# A minibinder on the helical face of a Vibrio mannose-6-phosphate isomerase

A tyrosine stood out among the leucines and alanines of this site, offering both an aromatic ring to lean on and a hydroxyl for hydrogen bonding. It belonged to a helical surface of mannose-6-phosphate isomerase from Vibrio, the target of a 65-residue minibinder. All structures and binding effects described here were computed, and none was measured.

Target sequence, possibly one domain of the enzyme: MDSLTFQIARCQHWLTQHALPRWQKTLSSQNGIFAEGLLSDGQEFSDGLLRFRVQPRQVYVFAHATELELIDGRTQVFSAIEQGFKHFGSPSSGYRFALCESNDSKSVAINLYEQAFALLGFAWHYKLAADEHSLHSMEAIYQRISAYLWDTAKGGFF

Starting binder sequence: DDDDDDDDDTRAFRRAVRARFGENSEAARWILDVDDDFRRNDGDGDDDDDDIKFILRAVLLVLAR

Structure prediction before any mutation:
Amino acid sequence: MDSLTFQIARCQHWLTQHALPRWQKTLSSQNGIFAEGLLSDGQEFSDGLLRFRVQPRQVYVFAHATELELIDGRTQVFSAIEQGFKHFGSPSSGYRFALCESNDSKSVAINLYEQAFALLGFAWHYKLAADEHSLHSMEAIYQRISAYLWDTAKGGFF
Amino acid sequence: DDDDDDDDDTRAFRRAVRARFGENSEAARWILDVDDDFRRNDGDGDDDDDDIKFILRAVLLVLAR
């Protein structure tokens, strides 16, 4: 086995035997939300702040691993999209930066970066499920992103 | 007449999208509209939004392959 092939196998083994199972365990069956983070000993990192961007990032990871046939992550992807995302907002209203008890201005802000990750999450969901809701969700999210990216040079009043 | 060599990748992308989703599908039309937005606006926002544009390009590739 050459060195590159050996290193790929090691990475895949770590992913399927350690990383994905640990993150899968953080996914709440009650609300479809992944933990903010994990400590080195596997305990959930809990500081009262739960950023939205973690959610579509995990959706990407589980969906891509499913496409590569390393795991069957469809339950995790569908639960996050169909339940978890809704705690942060919606395609039309935008997804907030984070959930936290204080609901301070930073946590409730609708930032474009979060919307781009939401779009990526729906794209991976659409690739696995091909459902009309994900397509229309992507369209709504893109309308917000495109208005910002392409119309800011005009002064944006129409 | 085809435009230029820079458009060969564009024609391949459009062909792949149409083959995957069908010429008349809502998904194909939307994906191609997003790609056209990038072409129409090439060179505009080369400010702090580069990360967002990178993610959008990843979205297009995810959907097309």

That tyrosine was Y142. The binder's helix 2 ran past it toward the target's W150, while helix 3 lay along the target from Y113 to K127. Every swap below was in the binder, and every residue numbered above 65 belongs to the target. Each mutant was made from the best design so far and compared with it.

## The two ends of helix 3

The binder bearing D51E/V62A was predicted to outperform the starting design. At the beginning of helix 3, the longer E51 rested against the target's Y113, as aspartate had. At the other end, A62 gave up valine's contact with A123 but kept W124 and the backbone hydrogen bond to K127. The binder's R65 lost a salt bridge to E67, but also moved away from the like charge of K127. Glutamate and alanine both favor helices more than the residues they replaced, which may have helped, though neither swap could be credited alone. Both were carried forward.

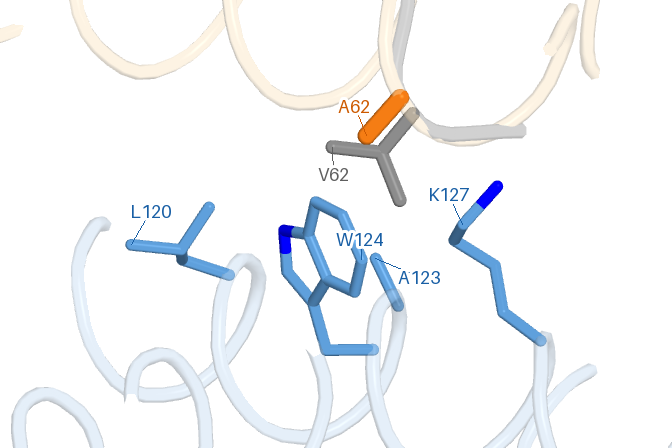
V62A beside the target's L120, A123, W124 and K127, with the old side chain gray, the new one orange and target residues blue. Throughout, dashed lines are the polar contacts of just the one model drawn; the description keeps to bonds found in a majority of the models.

The predicted change in binding for E51K/A62F was a large decrease. K51 reversed the charge and only grazed Y113. F62 spread over A123, W124 and K127, while the binder's L63 came off M138. Either the lysine or the bulky ring could have been responsible, and neither was kept.

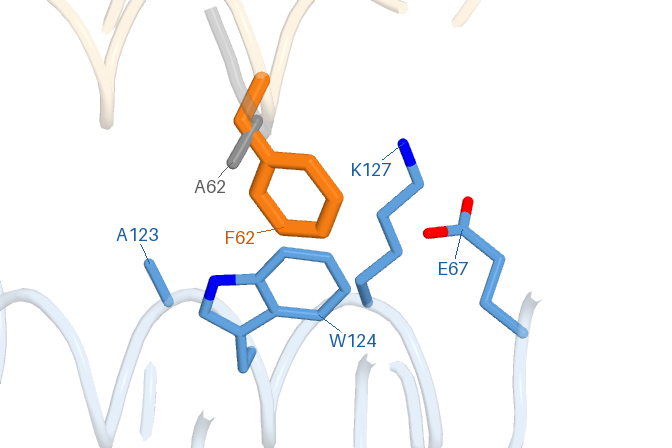
A62F with the target's E67, A123, W124 and K127.

## Helix 2 and the loop beyond it

Grafting N41H onto the best design so far left its predicted grip about the same. Histidine lay against the target's W150 just as asparagine had, suggesting that this end of helix 2 could take either polar side chain. Elsewhere, the binder's A27 reached Y126 and L63 left M138. N41 stayed.

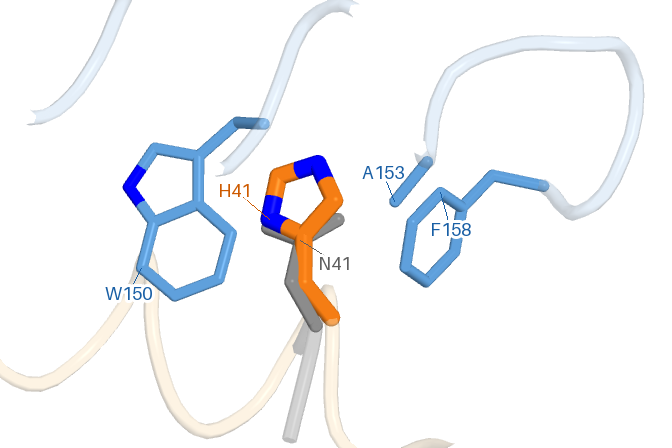
N41H near the target's W150, A153 and F158.

For this binder, D37Q was predicted to hinder binding severely. D37, in helix 2, had hydrogen-bonded to Y142 and touched W150, and glutamine did both too, so the contacts did not explain the drop. A short, charged carboxylate may have been a better partner for the tyrosine hydroxyl than a longer, neutral amide. The aspartate was retained.

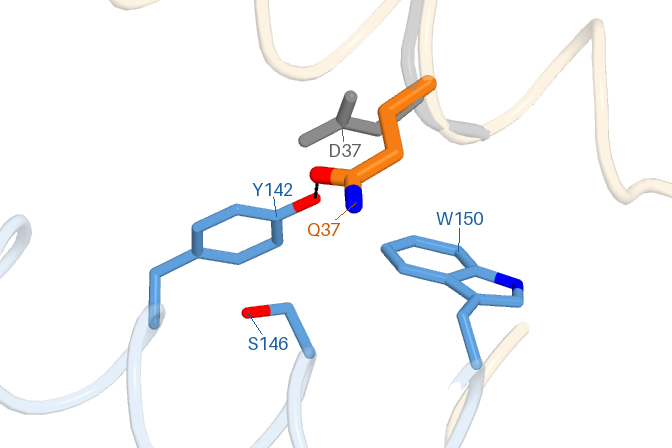
D37Q with the target's Y142, S146 and W150.

The binder bearing F21L/D37I underperformed the best design so far in the prediction. In helix 1, L21 had no lasting hold on the target, where phenylalanine had leaned on Y126. I37, whose side chain cannot hydrogen-bond, traded Y142 and W150 for I145 and L149. The binder also sat in a different pose, so these changes could not be read as purely local effects of either swap. Both were dropped.

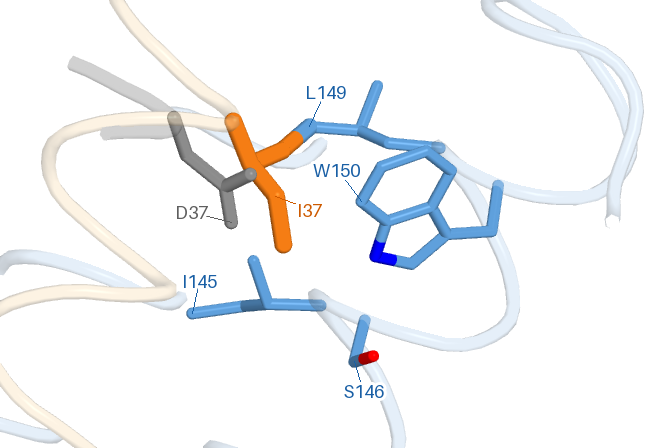
D37I near the target's I145, S146, L149 and W150, with the old binder superposed on the new pose.

For V34M, the computed effect on binding was a steep decrease. Methionine still met Y142 from the middle of helix 2, but nearer the start of that helix E26 lost its contact with L135 and its hydrogen bond to H136. The binder's F21 picked up L135. The longer side chain may have nudged the helix out of place, and V34 was kept.

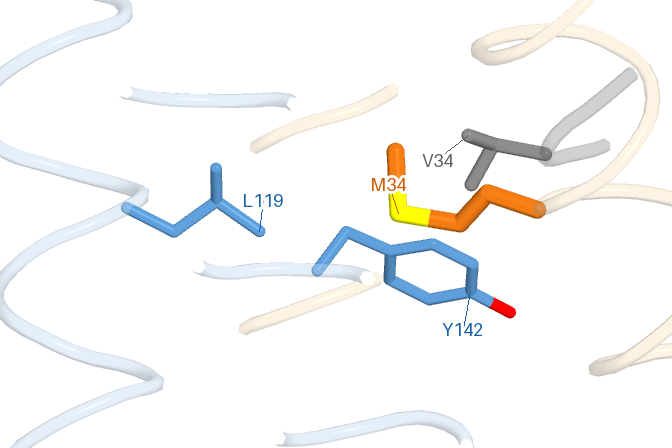
V34M beside the target's L119 and Y142.

Putting I31M into the best design so far greatly loosened its predicted grip. I31, also in helix 2, had made no persistent contact with the target, yet the mutant could not be placed reliably. No lost contact accounted for this. The isoleucine, which stayed, may have supported the binder's own fold.

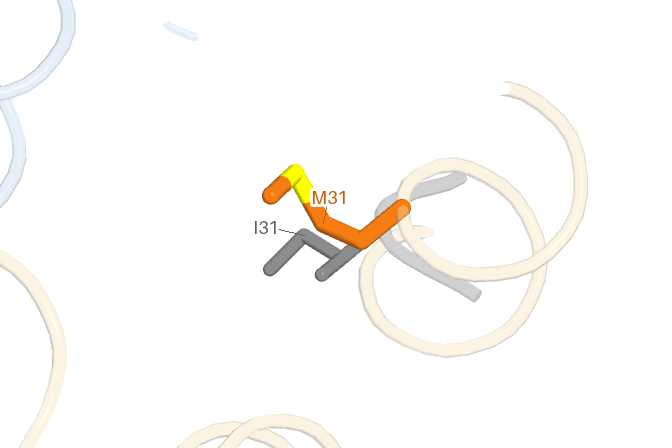
I31M superposed on the earlier design's pose, with no target residue close enough to draw.

F38H was predicted to hinder binding badly. F38 had lain against W150 from helix 2, and with histidine there the binding geometry became uncertain. Histidine kept a ring but added polar nitrogens, which are costly to bury without hydrogen-bond partners. This suggested a need for nonpolar character, and the swap was discarded.

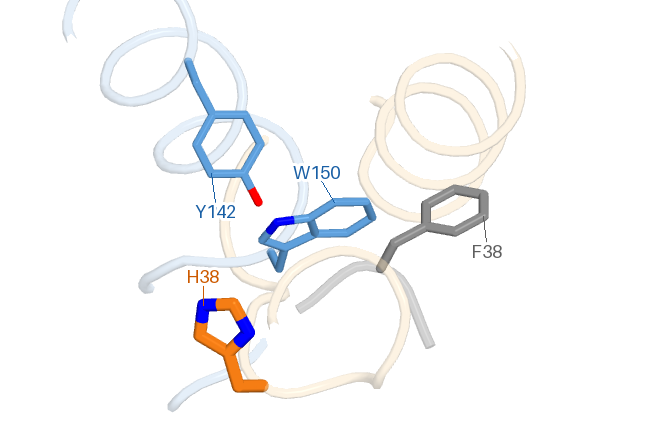
F38H superposed on the earlier design's pose, with the target's Y142 and W150.

The binder bearing D44N was predicted to perform much like the best design so far. Position 44 lay in the loop between helices 2 and 3, where neither residue engaged the target consistently. Removing this one charge seemed to matter little, even though the binder's L63 again slipped off M138. The swap was not adopted.

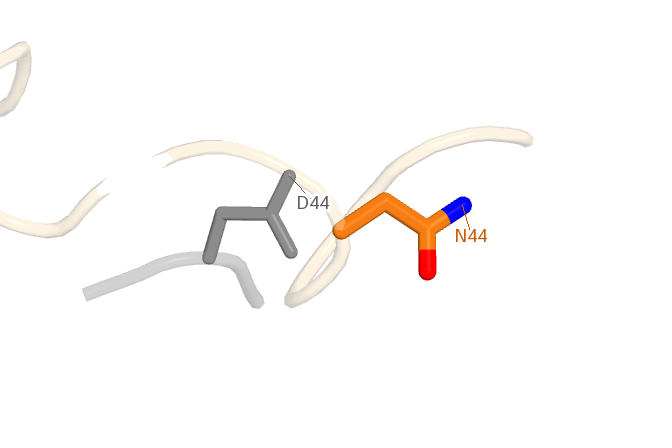
D44N with the old binder superposed on the new pose and no target residue near enough to draw.

## The middle of helix 3 and its neighbors

The predicted change for I55E/V59M was a large loss of binding. These positions sat one turn apart on helix 3, with I55 covering the target's A116 and F117, and V59 covering L119 and L120. The mutant brought both a charge and a longer chain to this hydrophobic strip and had no dependable pose. This pair alone could not show which mattered, and neither was kept.

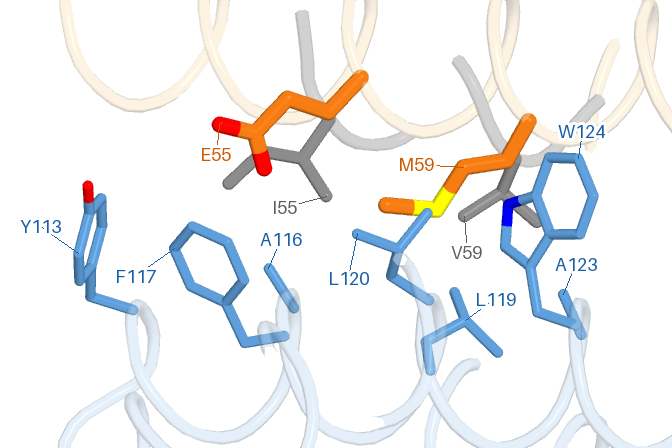
I55E/V59M superposed on the earlier design's pose, with target residues including A116, F117, L119 and L120.

Grafting I55S onto the best design so far sharply weakened its modelled grip, and the complex could no longer be predicted with confidence. Serine is small and polar, and probably could not cover A116 and F117 as isoleucine had. Here a single uncharged substitution was enough to upset the prediction, so I55 remained.

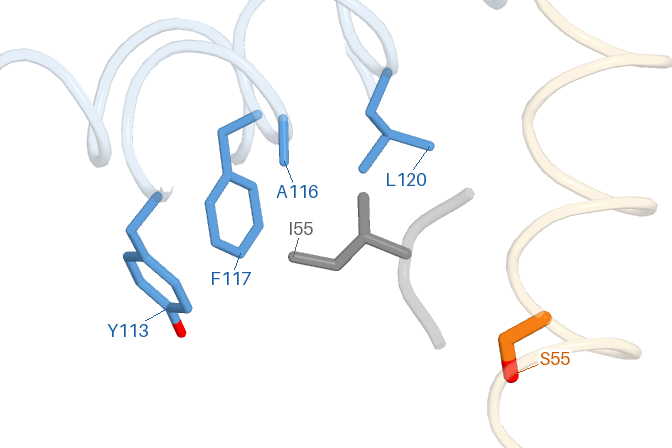
I55S superposed on the earlier design's pose, beside the target's Y113, A116, F117 and L120.

For this binder, D37M/L63W was expected to hinder binding heavily. Methionine removed the carboxylate that had bonded to Y142, while tryptophan put a much larger group at the end of helix 3, where L63 had fitted against A123 and M138. No trustworthy pose emerged to separate a lost hydrogen bond from possible crowding. Both swaps were set aside.

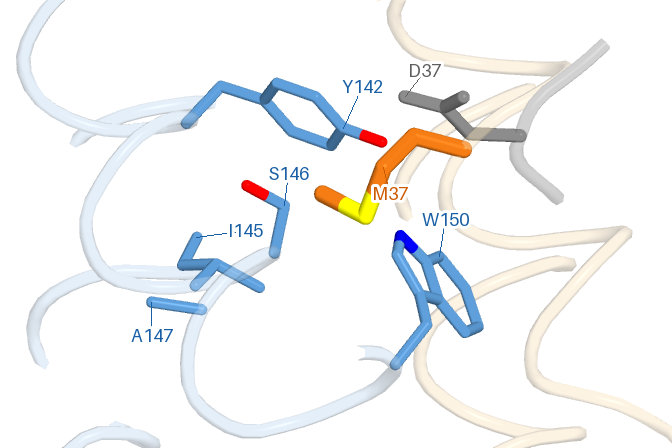
D37M superposed on the earlier design's pose, with target residues including Y142, I145 and W150.

The binder bearing L56F fell far short of the best design so far in predicted binding. L56 had nestled against Y142 and I145 from the middle of helix 3. Phenylalanine kept these and reached L119 and L149 as well, but the binder's K53 lost W150. The ring may have been too large for the space, so that touching more of the target came with a poorer fit. Leucine was retained.

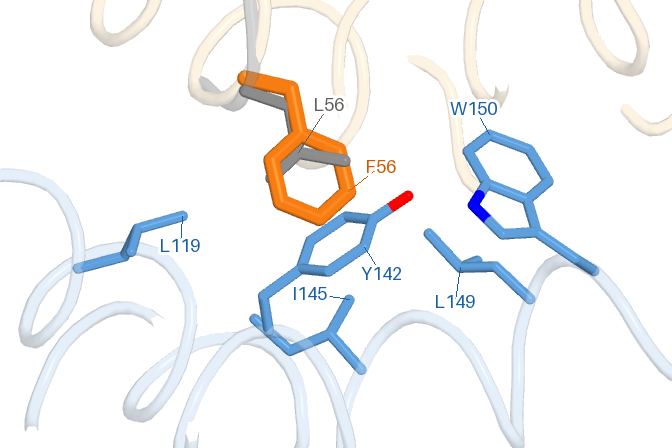
L56F among the target's L119, Y142, I145, L149 and W150.

For I55E alone, the computed change in binding was a large decrease, again without a credible pose. Glutamate therefore did not need V59M alongside it to do harm, and the effect of V59M itself stayed unknown. Together with the serine result, this suggested that A116 and F117 called for a hydrophobic partner. I55 stayed in place.

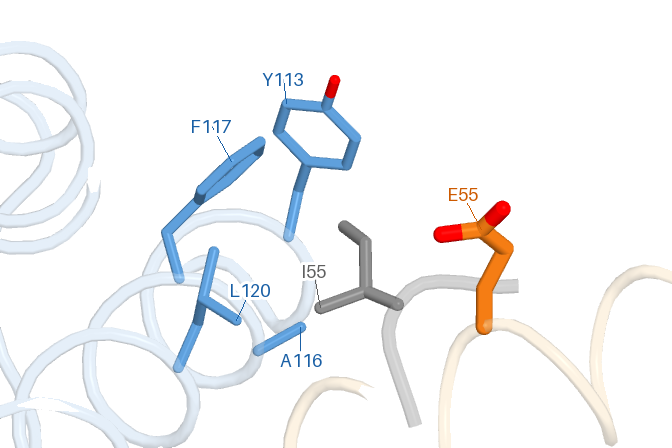
I55E superposed on the earlier design's pose, facing the target's Y113, A116, F117 and L120.

## Around the target's aromatic side chains

Adding W30Y/N41S to the best design so far greatly loosened its predicted grip and left its placement uncertain. In helix 2, W30 had spanned M138, E139 and Y142, and N41 had touched W150. Both replacements were smaller and may have covered less of those surfaces. The earlier tolerance of histidine at position 41 did not establish that serine would do, so the loss could not be pinned on W30Y. Neither was kept.

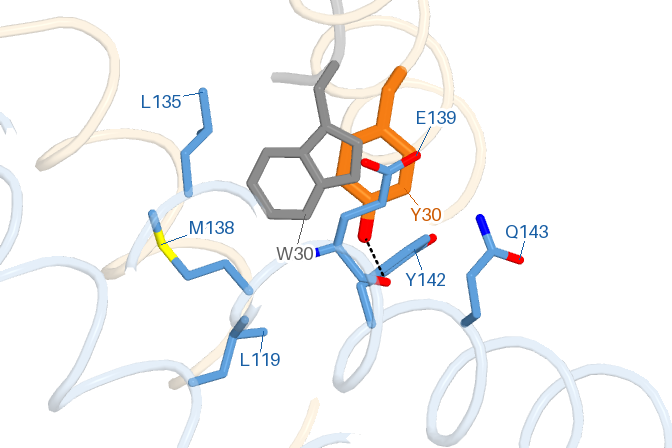
W30Y with target residues including M138, E139 and Y142.

F21M/E51I was predicted to hinder binding strongly, and gave no reliable model of the complex. Methionine took away the helix 1 ring that had met Y126, while isoleucine replaced the acid beside Y113. Both positions had now been altered in other mutants that fared poorly, but always with a second swap, so their separate roles remained unresolved. F21 and E51 stayed.

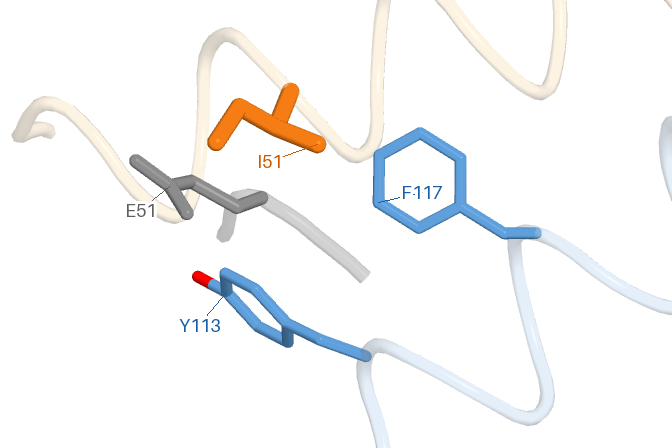
E51I beside the target's Y113 and F117.

The binder bearing E51D/R65Q performed about like the best design so far in the prediction. The restored aspartate still lay on Y113. At the binder's tail, Q65 made a backbone hydrogen bond to K127, which arginine had only brushed, while A27 gained Y126 and L63 lost M138. Either acid seemed workable at position 51, although the two swaps could have offset each other. They were not carried forward.

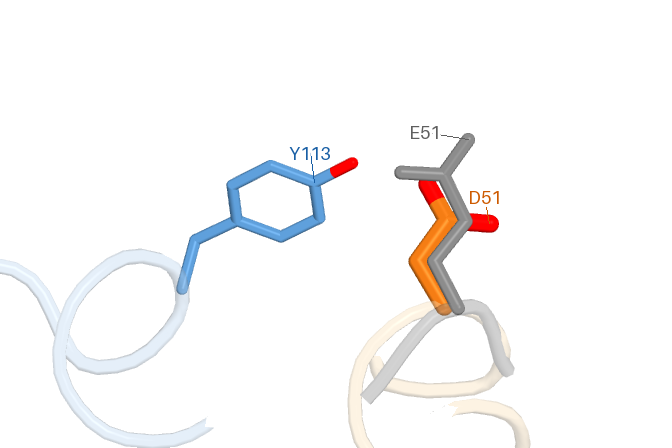
E51D next to the target's Y113.

The predicted change in binding for A62W was a decrease. Tryptophan kept alanine's contact with W124 and the backbone bond to K127, and extended to the target's Y60 and L120. Once more A27 gained Y126 and L63 left M138, but those shifts had also appeared in neutral mutants, so the contacts offered no clear cause. A preference for a small side chain at this end of helix 3 would fit this result and the earlier mutants with alanine and phenylalanine. A62 was kept.

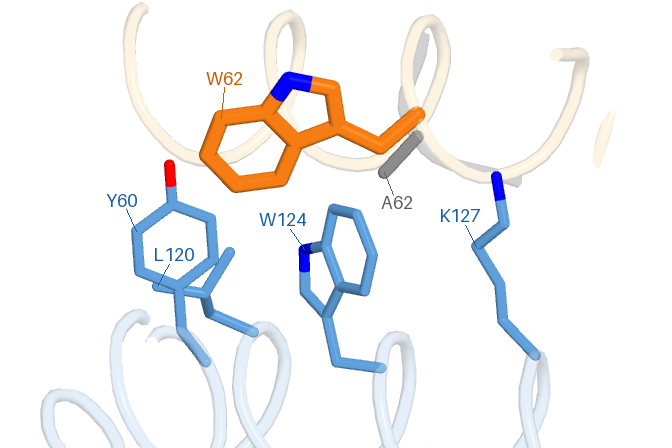
A62W with the target's Y60, L120, W124 and K127.

Grafting F38L onto the best design so far improved its predicted grip. Leucine only skimmed W150, where phenylalanine had pressed against it, but further back along helix 2 the binder's W30 now reached L119. The smaller side chain may have let the helix settle more favorably. Set beside F38H, this suggested that being nonpolar mattered more at position 38 than having a ring. The swap was kept.

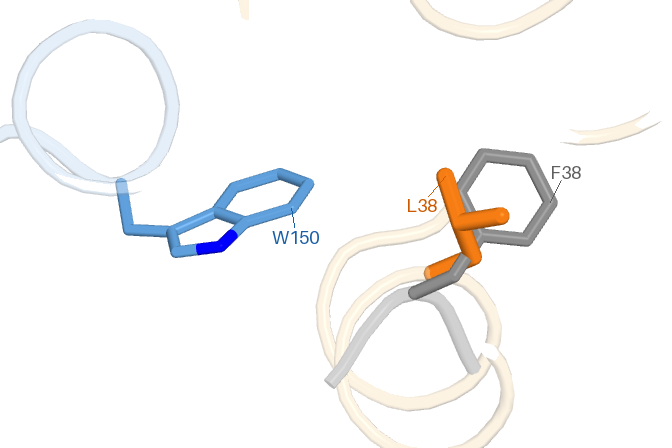
F38L beside the target's W150.

## What this target wants from a binder

The best design overall carried F38L/D51E/V62A. It was predicted to bind better than the starting design, and its interface was modelled with confidence.

Final binder sequence: DDDDDDDDDTRAFRRAVRARFGENSEAARWILDVDDDLRRNDGDGDDDDDEIKFILRAVLLALAR

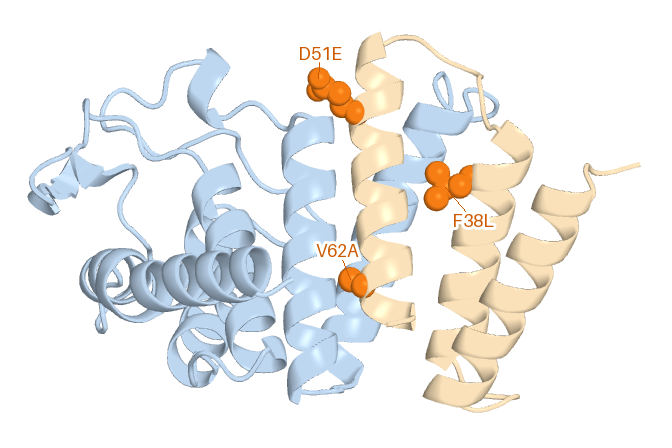
The whole final complex, with the target pale blue, the binder pale orange and the side chains that differ from the start shown as orange spheres.

The predictions favored moderately sized hydrophobic side chains along the binder's helix 3: I55 over the target's A116 and F117, and L56 against Y142 and I145. I52 on L112 and Y113, V59 on L119 and L120, and L63 on A123 completed that face, though none was varied alone. At the ends of the helix, the favored designs had an acid beside Y113 and a small alanine beside W124.

On the binder's helix 2, the predictions favored a compact V34 and a hydrogen-bonding D37 against Y142, with a nonpolar leucine at position 38 and isoleucine retained at 31, away from the target. W30 lay across L119, M138, E139 and Y142, and helix 1's F21 met Y126, although these two were only changed in pairs. Positions 41 and 44 each tolerated a polar alternative.

The predictions argued against polar side chains at binder positions 38 and 55, against giving up the aspartate at 37, and against extra bulk at 34, 56 and 62. On this surface they favored side chains that fitted the available space over larger ones that touched more of the target.